# Editing a minibinder against a Streptomycetaceae Hsp90 activator homologue

A methionine on one of the target's helices was the landmark of this site, lying between an aspartate, a tyrosine-bearing loop and a second helix that presented a phenylalanine. The target was an Activator of Hsp90 ATPase homologue 1/2-like C-terminal domain-containing protein from Streptomycetaceae, and the binder was a helical minibinder of 71 residues.

Target sequence, possibly a single domain of the protein: MGVREIYGCFMVREPLVEVSVVIAAPTEAVWHALVDPDTRAMWWSYLDLDARVNGRLSERWSGADGEARLTTGRVETLDPCRLLRFTWADDDWAVSTTVTIELTRARPGTQLRVRETGWSRLPDAASLAAAHRDGWGTHVEDLRRFAEATGGPR

Starting binder sequence: MSAVEILKELIKTYERVLGDNPELWDKQLKLAEEIFEELSKDPEKYPAEIFGVSALIEKLRRKIEERRKNQ

The predicted pose of the binder on its target:
């Protein structure tokens, strides 16, 4: 399905990256798993994130040929238990995307939504966005399994 | 150094362990299993850490098995 056919994001010609899930855990527990570095290490060990406005983030990962890669970013917005927004750039990108993670209380549990926007300035945006959608899907599923298994904040 | 501190280091470096000497994989797996046993003595204190070390053990076991099959 091409994003240029749908105005769900009005008049958009760039890929849509959005992943949503309902997590059977309290919103405070899901938030803690995102922002606390010791807790986050148990399900997303390669992300270093200083969870404060202007805090830095980085992730080291291996490319397809085993080549070391570095992603970097900076926290733009942090509203506890509701919103975490940061920039995201893999190491050969000329521009950053923006990632927005939103939490909403569900009844029961927590709805989590991840969106990554800003693809229009990147070359090969469709391929990069597809890879990122898969990556966010994996991270979101890992968070869901972690938060549901651990039952809440410590 | 506590079991939790050792676990944090193991988790952060597991990618390099998987790319390094297979002999290190066996040592790291044995250490992860020992940490799991220690933390499991008080599982209500360490649910996040028990989750984390269990995931690491599974990943290491899978990598060791994959290399054995490619032998």
């Amino acid at each position: 399905m091409g994003v240029r056919e749908i105005y769900g994001c009005f008049m958009v010609r760039e890929p849509l990256v959005e992943v949503s899930v309902v997590i059977a855990a309290p919103t405070e527990a899901v938030w803690h798993a995102l922002v606390d570095p010791d807790t986050r290490a148990m399900w997303w060990s390669y992300l270093d994130l200083d969870a404060r406005v202007n805090g830095r983030l980085s992730e080291r990962w291996s490319g397809a040929d085993g080549e070391a890669r570095l992603t970097t970013g900076r926290v733009e917005t942090l509203d506890p238990c509701r919103l975490l927004r940061f920039t995201w750039a893999d190491d050969d990108w000329a521009v950053s995307t923006t990632v927005t993670i939103e939490l909403t209380r569900a009844r029961p549990g927590t709805q989590l939504r991840v969106r990554e926007t800003g693809w229009s300035r990147l070359p090969d945006a469709a391929s990069l966005a597809a890879a990122h959608r898969d990556g966010w899907g994996t991270h979101v599923e890992d968070l869901r399994r972690f938060a549901e298994a651990t039952g809440g904040p410590r | 150094m506590s079991a939790v501190e050792i676990l944090k280091e193991l988790i952060k470096t597991y990618e390099r362990v998987l790319g390094d000497n297979p002999e290190l994989w066996d040592k790291q797996l044995k250490l992860a299993e020992e940490i799991f046993e220690e933390l499991s003595k008080d599982p209500e204190k360490y649910p996040a850490e028990i989750f984390g070390v269990s995931a690491l053990i599974e990943k290491l076991r899978r990598k060791i098995e994959e290399r054995r099959k490619n032998q």

On the binder's first helix, Leu7 and Ile11 rested against target Met42, Lys8 formed a salt bridge with target Asp38, and Glu15 hydrogen-bonded to target Tyr46. On its third helix, Pro47, Ala48 and Phe51 faced the target stretch from Arg145 to Thr150, while Glu49 reached Met42. All structures and binding effects described here were computed, and none should be taken as an experimental result.

## Trial 1: E15L, A48G and E49Q

Together, E15L, A48G and E49Q sharply decreased predicted affinity, and the variant could not be placed reliably. Leucine could not keep Glu15's hydrogen bond to target Tyr46, glycine lacked the methyl group that met target Phe146, and glutamine removed a charge beside target Met42. Any of these could have contributed. The starting design remained the current lead.

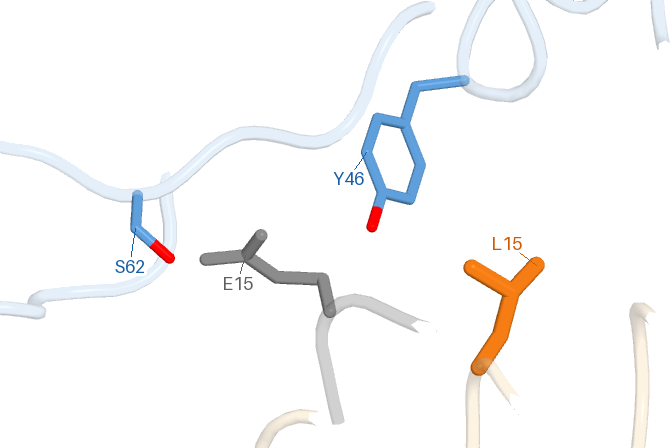
E15L overlaid on the earlier pose, with the old side chain gray, the new one orange, and target Tyr46 and Ser62 blue. These views use one predicted model apiece and draw its polar contacts as dashes; the text counts only contacts that most of the models share.

## Trial 2: A48L

A48L alone caused a large decrease in predicted affinity. Binder Ala48 had sat against target Phe146, and with leucine there no dependable binding mode emerged. Although leucine often suits an aromatic neighbor, this space was probably too tight for it.

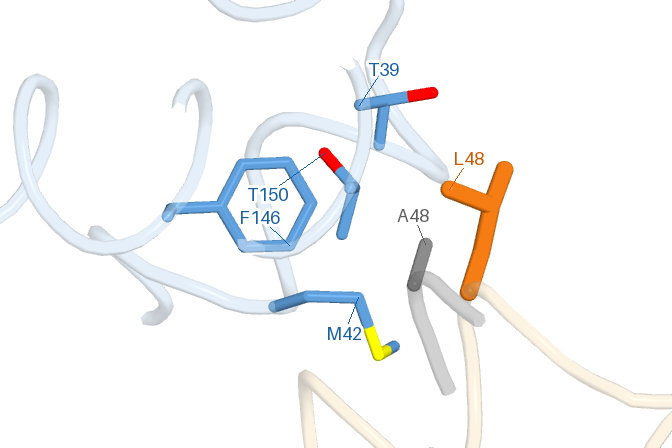
A48L beside target Thr39, Met42, Phe146 and Thr150.

## Trial 3: P47W

With P47W, predicted affinity fell steeply. Binder Pro47 had leaned on target Thr150 from the beginning of the third helix, and the variant's placement was uncertain. The indole may have been too bulky, or proline's rigidity may have helped shape the start of the helix.

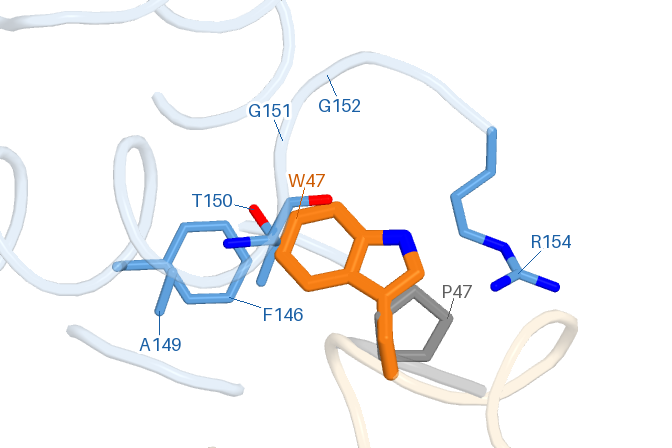
P47W overlaid on the earlier pose near target Phe146, Ala149, Thr150 and Arg154.

## Trial 4: L18K

L18K increased predicted affinity and was carried forward in the current lead. Leu18, in the loop after the binder's first helix, had made no lasting contact with the target, whereas lysine grazed target Tyr46 and Trp61. Lysine can interact favorably with aromatic rings and tolerates solvent well, but such light contacts did not fully explain the gain.

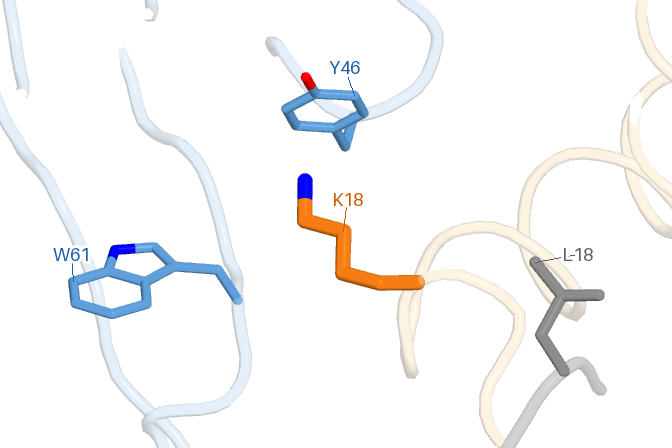
L18K near target Tyr46 and Trp61, with the old binder overlaid on the new pose.

## Trial 5: F51I

Predicted affinity decreased with F51I. Binder Phe51 had covered target Arg145, Phe146 and Ala149; isoleucine gave up Arg145 and met Thr150, while binder Ala48 lost its contact with Phe146. A new hydrogen bond from binder Glu15 to the backbone of target Ser45 and a salt bridge from binder Lys59 to target Asp142 did not compensate. The flat ring likely seated the third helix better than a branched side chain did.

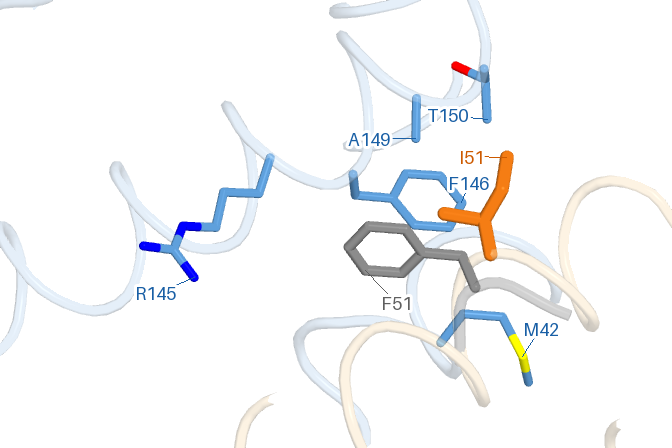
F51I among target Met42, Arg145, Phe146, Ala149 and Thr150.

## Trial 6: A48L

A48L, now on the design carrying Lys18, again lowered predicted affinity greatly. Alanine's contact with target Phe146 gave way to an unresolved complex, suggesting that the distant loop edit had done nothing to relieve crowding here.

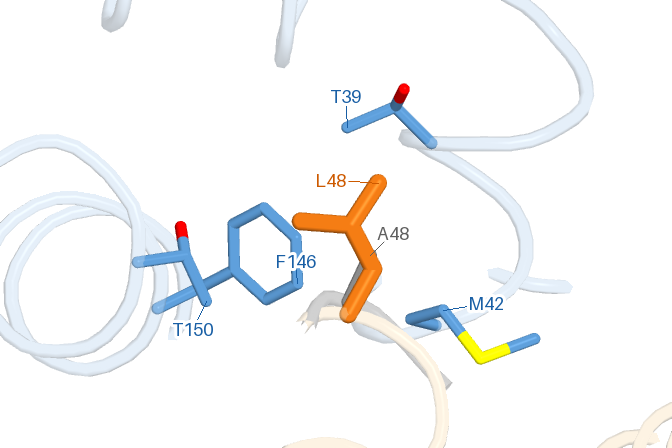
A48L with target Thr39, Met42, Phe146 and Thr150 around it.

## Trial 7: L7K

L7K brought a steep drop in predicted affinity. Binder Leu7 had made a nonpolar contact with target Met42, and the lysine variant found no convincing position. Holding a charged amine against methionine would plausibly cost hydration with little in return.

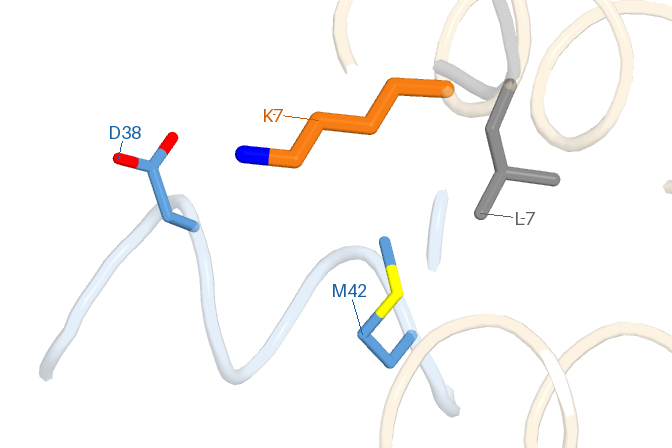
L7K near target Asp38 and Met42.

## Trial 8: R16H

Predicted affinity was essentially unchanged by R16H, and the edit was not kept. Binder Arg16, late in the first helix, had only brushed target Ser62, and histidine made no persistent contact. There was apparently little to lose.

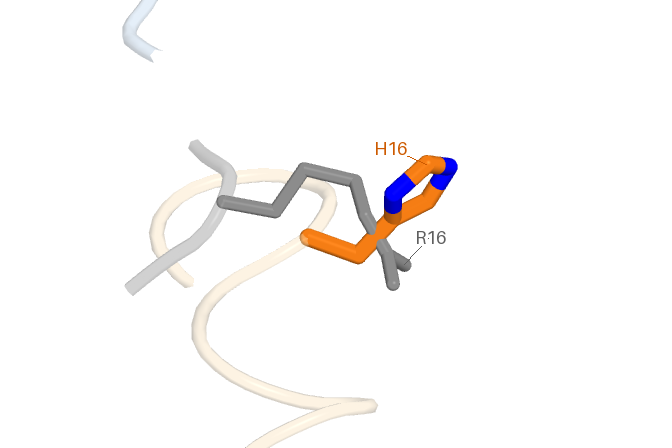
R16H, with no target residue close enough to be drawn.

## Trial 9: I11H

A large decrease in predicted affinity followed I11H. In the current lead, binder Ile11 lay against target Met42 and Ser45, but histidine left the binding arrangement in doubt. A rigid, polar ring was probably a poor substitute for an aliphatic side chain beside the methionine.

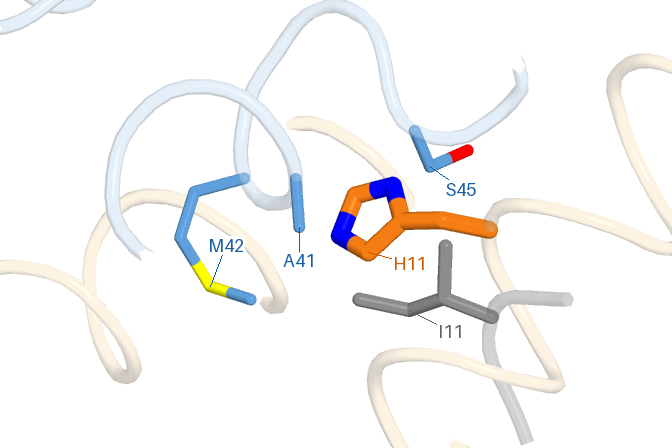
I11H next to target Ala41, Met42 and Ser45.

## Trial 10: I11L, R16Q and V17D

The combination of I11L, R16Q and V17D increased predicted affinity, and all three edits entered the current lead. Binder Leu11 preserved the nonpolar contact with target Met42 and made a backbone hydrogen bond to target Ser45. Where arginine had only skimmed target Ser62, binder Gln16 formed a backbone hydrogen bond to it and settled against target Tyr46. Binder Asp17, like the valine before it, had no steady partner. The contacts pointed toward positions 11 and 16, but no edit was isolated.

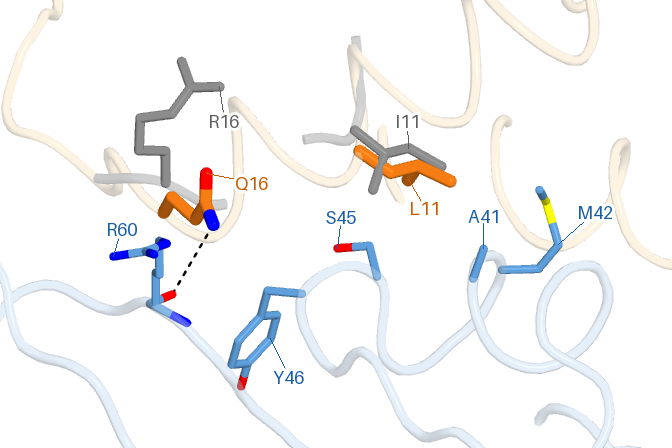
I11L and R16Q with target Ala41, Met42, Ser45, Tyr46 and Arg60.

## Trial 11: L7M

L7M decreased predicted affinity severely. Methionine retained the nonpolar character with which binder Leu7 had met target Met42, yet no trustworthy complex resulted. The contacts did not explain so large an effect, although leucine's branched shape and lower flexibility may have mattered.

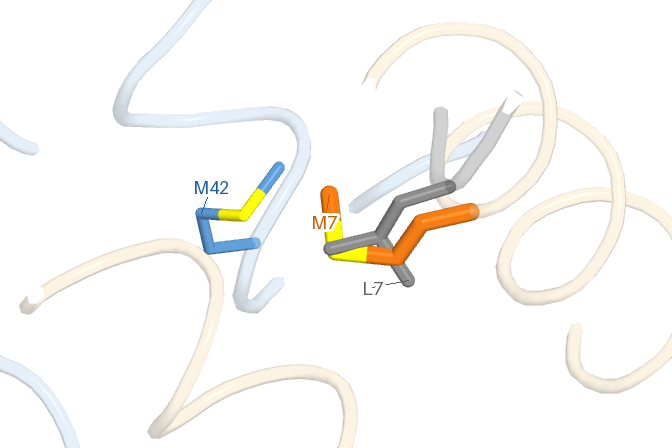
L7M beside target Met42.

## Trial 12: K12Q, A48M and F51M

After K12Q, A48M and F51M, predicted affinity was far lower, and the new contacts could not be established. Binder Lys12 had lightly touched target Ser45, Tyr46 and Asp48, while binder Ala48 and Phe51 had both rested on target Phe146. Enlarging position 48 and removing the ring at 51 echoed earlier losses, though each edit's share was unknown.

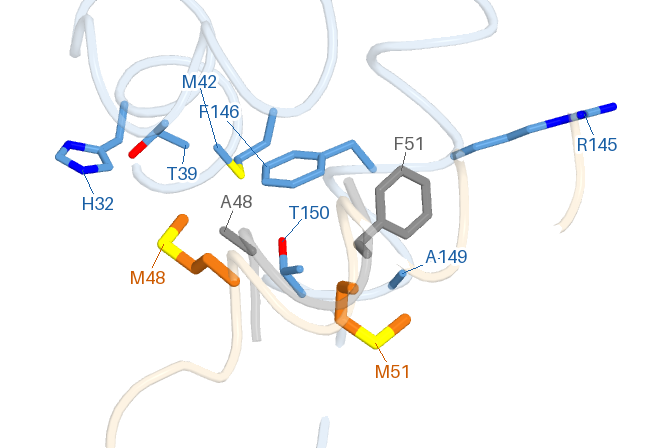
F51M and A48M near target Met42, Arg145, Phe146, Ala149 and Thr150.

## Trial 13: E15I, Q16R and Q71R

E15I, Q16R and Q71R produced a large fall in predicted affinity and left the binder without a clear placement. Binder Glu15 and Gln16 had both contacted target Tyr46, with Gln16 also bonding to target Ser62, whereas the binder's terminal Gln71 had no regular contact. Disruption around Tyr46 seemed the likeliest cause, but the edits were not separated.

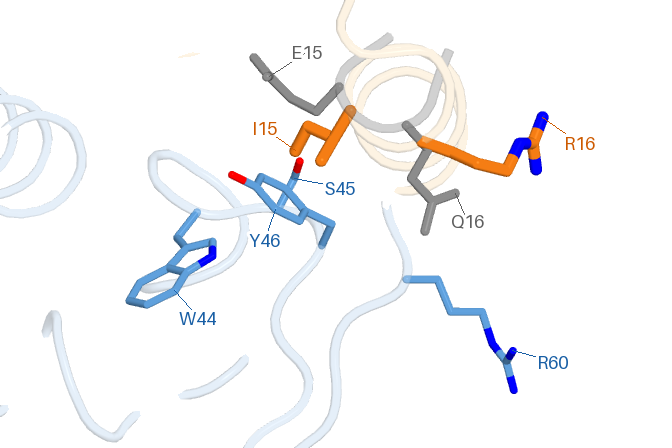
E15I and Q16R overlaid on the earlier pose by target Trp44, Ser45, Tyr46 and Arg60.

## Trial 14: E15D

E15D greatly increased predicted affinity, and this variant became the current lead. By this stage binder Glu15 lay against target Tyr46 without its original hydrogen bond. Aspartate kept that contact and added a hydrogen bond to target Ser45, while binder Lys8 gained close contact with target Asp38. With the same charge on a side chain one methylene shorter, the carboxylate probably met the serine more easily and let the helix sit more snugly.

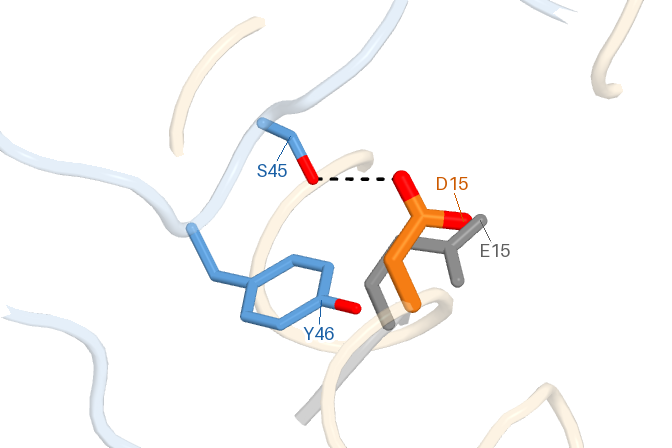
E15D beside target Ser45 and Tyr46.

## Trial 15: K8E, K12W and D15S

Predicted affinity decreased heavily with K8E, K12W and D15S, and no reliable complex was found. Glutamate put a negative charge where binder Lys8 had paired with target Asp38. Tryptophan added bulk where binder Lys12 had met target Tyr46, and serine replaced the aspartate bonded to target Ser45. Charge repulsion was one plausible cause among several.

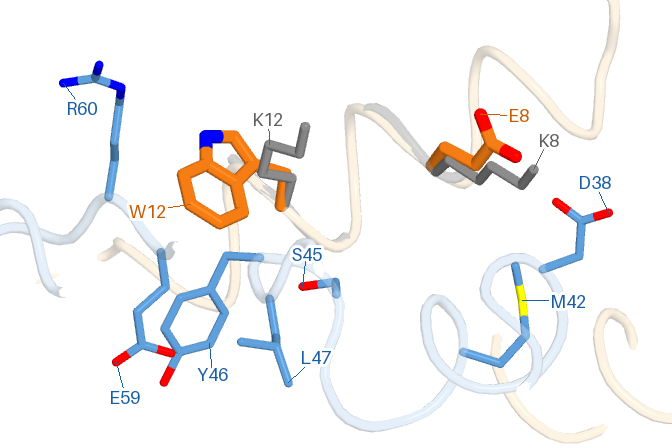
K8E and K12W overlaid on the earlier pose near target Asp38, Met42, Ser45 and Tyr46.

## Trial 16: L7G, K12Y and A48K

The edits L7G, K12Y and A48K cut predicted affinity sharply, leaving the binder's orientation unsettled. Glycine removed a side chain from target Met42, tyrosine replaced the lysine alongside target Tyr46, and a long, charged residue replaced the alanine at target Phe146. Positions 7 and 48 had each been sensitive alone, so either edit might have sufficed.

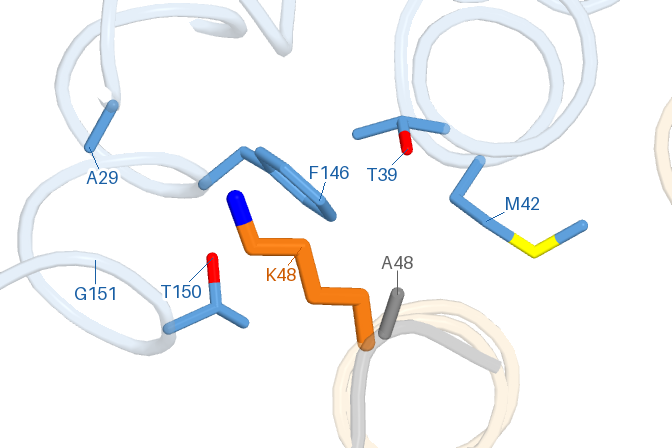
A48K overlaid on the earlier pose among target Thr39, Met42, Phe146 and Thr150.

## Trial 17: L7Y, D17S and P47T

Combining L7Y, D17S and P47T led to a major decrease in predicted affinity, with no credible bound arrangement. Binder Asp17 and Pro47 had made only glancing contacts with target Ser62 and Thr150, respectively. A larger ring in place of binder Leu7 at target Met42 was a natural suspect, but the other edits could not be excluded.

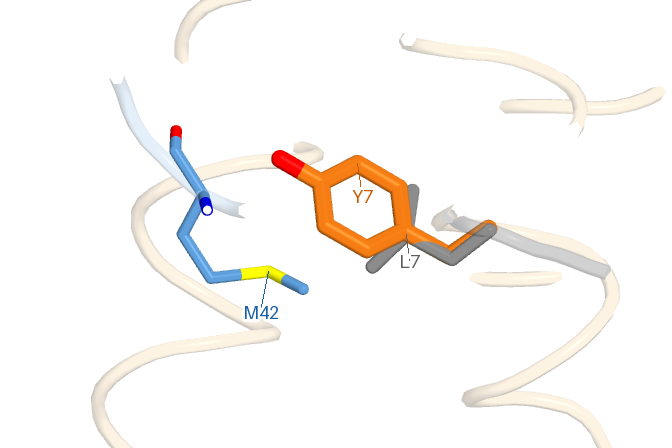
L7Y overlaid on the earlier pose beside target Met42.

## Trial 18: A48T

A48T decreased predicted affinity and was set aside. Threonine kept alanine's contact with target Phe146 and also reached target Thr150, so the extra contact brought no net benefit. The loss was milder than with leucine, consistent with a tight space that penalized added bulk.

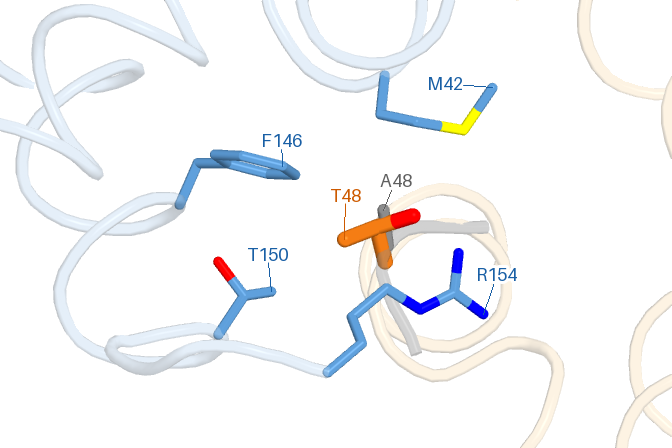
A48T with target Met42, Phe146, Thr150 and Arg154.

## The resulting design

The best design overall came from trial 14 and carried I11L, E15D, R16Q, V17D and L18K. Its predicted affinity was far above that of the start.

Final binder sequence: MSAVEILKELLKTYDQDKGDNPELWDKQLKLAEEIFEELSKDPEKYPAEIFGVSALIEKLRRKIEERRKNQ

Its interface was modelled with confidence. The binder's first helix ran from target Asp38 across Met42 to Ser45 and Tyr46, and binder Gln16 hydrogen-bonded to the backbone of target Arg60 and, through its own backbone, to that of target Ser62. The third helix covered target Phe146, with a salt bridge from binder Glu58 to target Arg145.

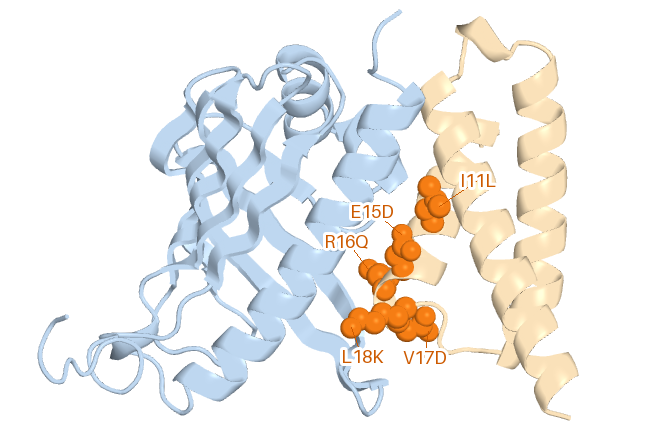
The whole final complex, with the target pale blue, the binder pale orange and the side chains that differ from the start as orange spheres.

## What this target wants from a binder

Around target Met42, the predictions favored branched aliphatic side chains: leucine at binder position 7 and leucine or isoleucine at 11, with Lys8 positioned to pair with target Asp38. Against target Phe146, they favored a small alanine at binder position 48 and a phenylalanine ring at 51. Along the target's Ser45 and Tyr46 loop and the neighboring strand, they favored polar binder residues, most clearly aspartate at 15, along with lysine at 18 and, as part of a combined edit, glutamine at 16.

The predictions argued against lysine or even methionine at binder position 7, histidine at 11, tryptophan at 47, added bulk at 48 and isoleucine at 51. A negative charge facing target Asp38 also looked unfavorable, although it was tried only alongside other edits.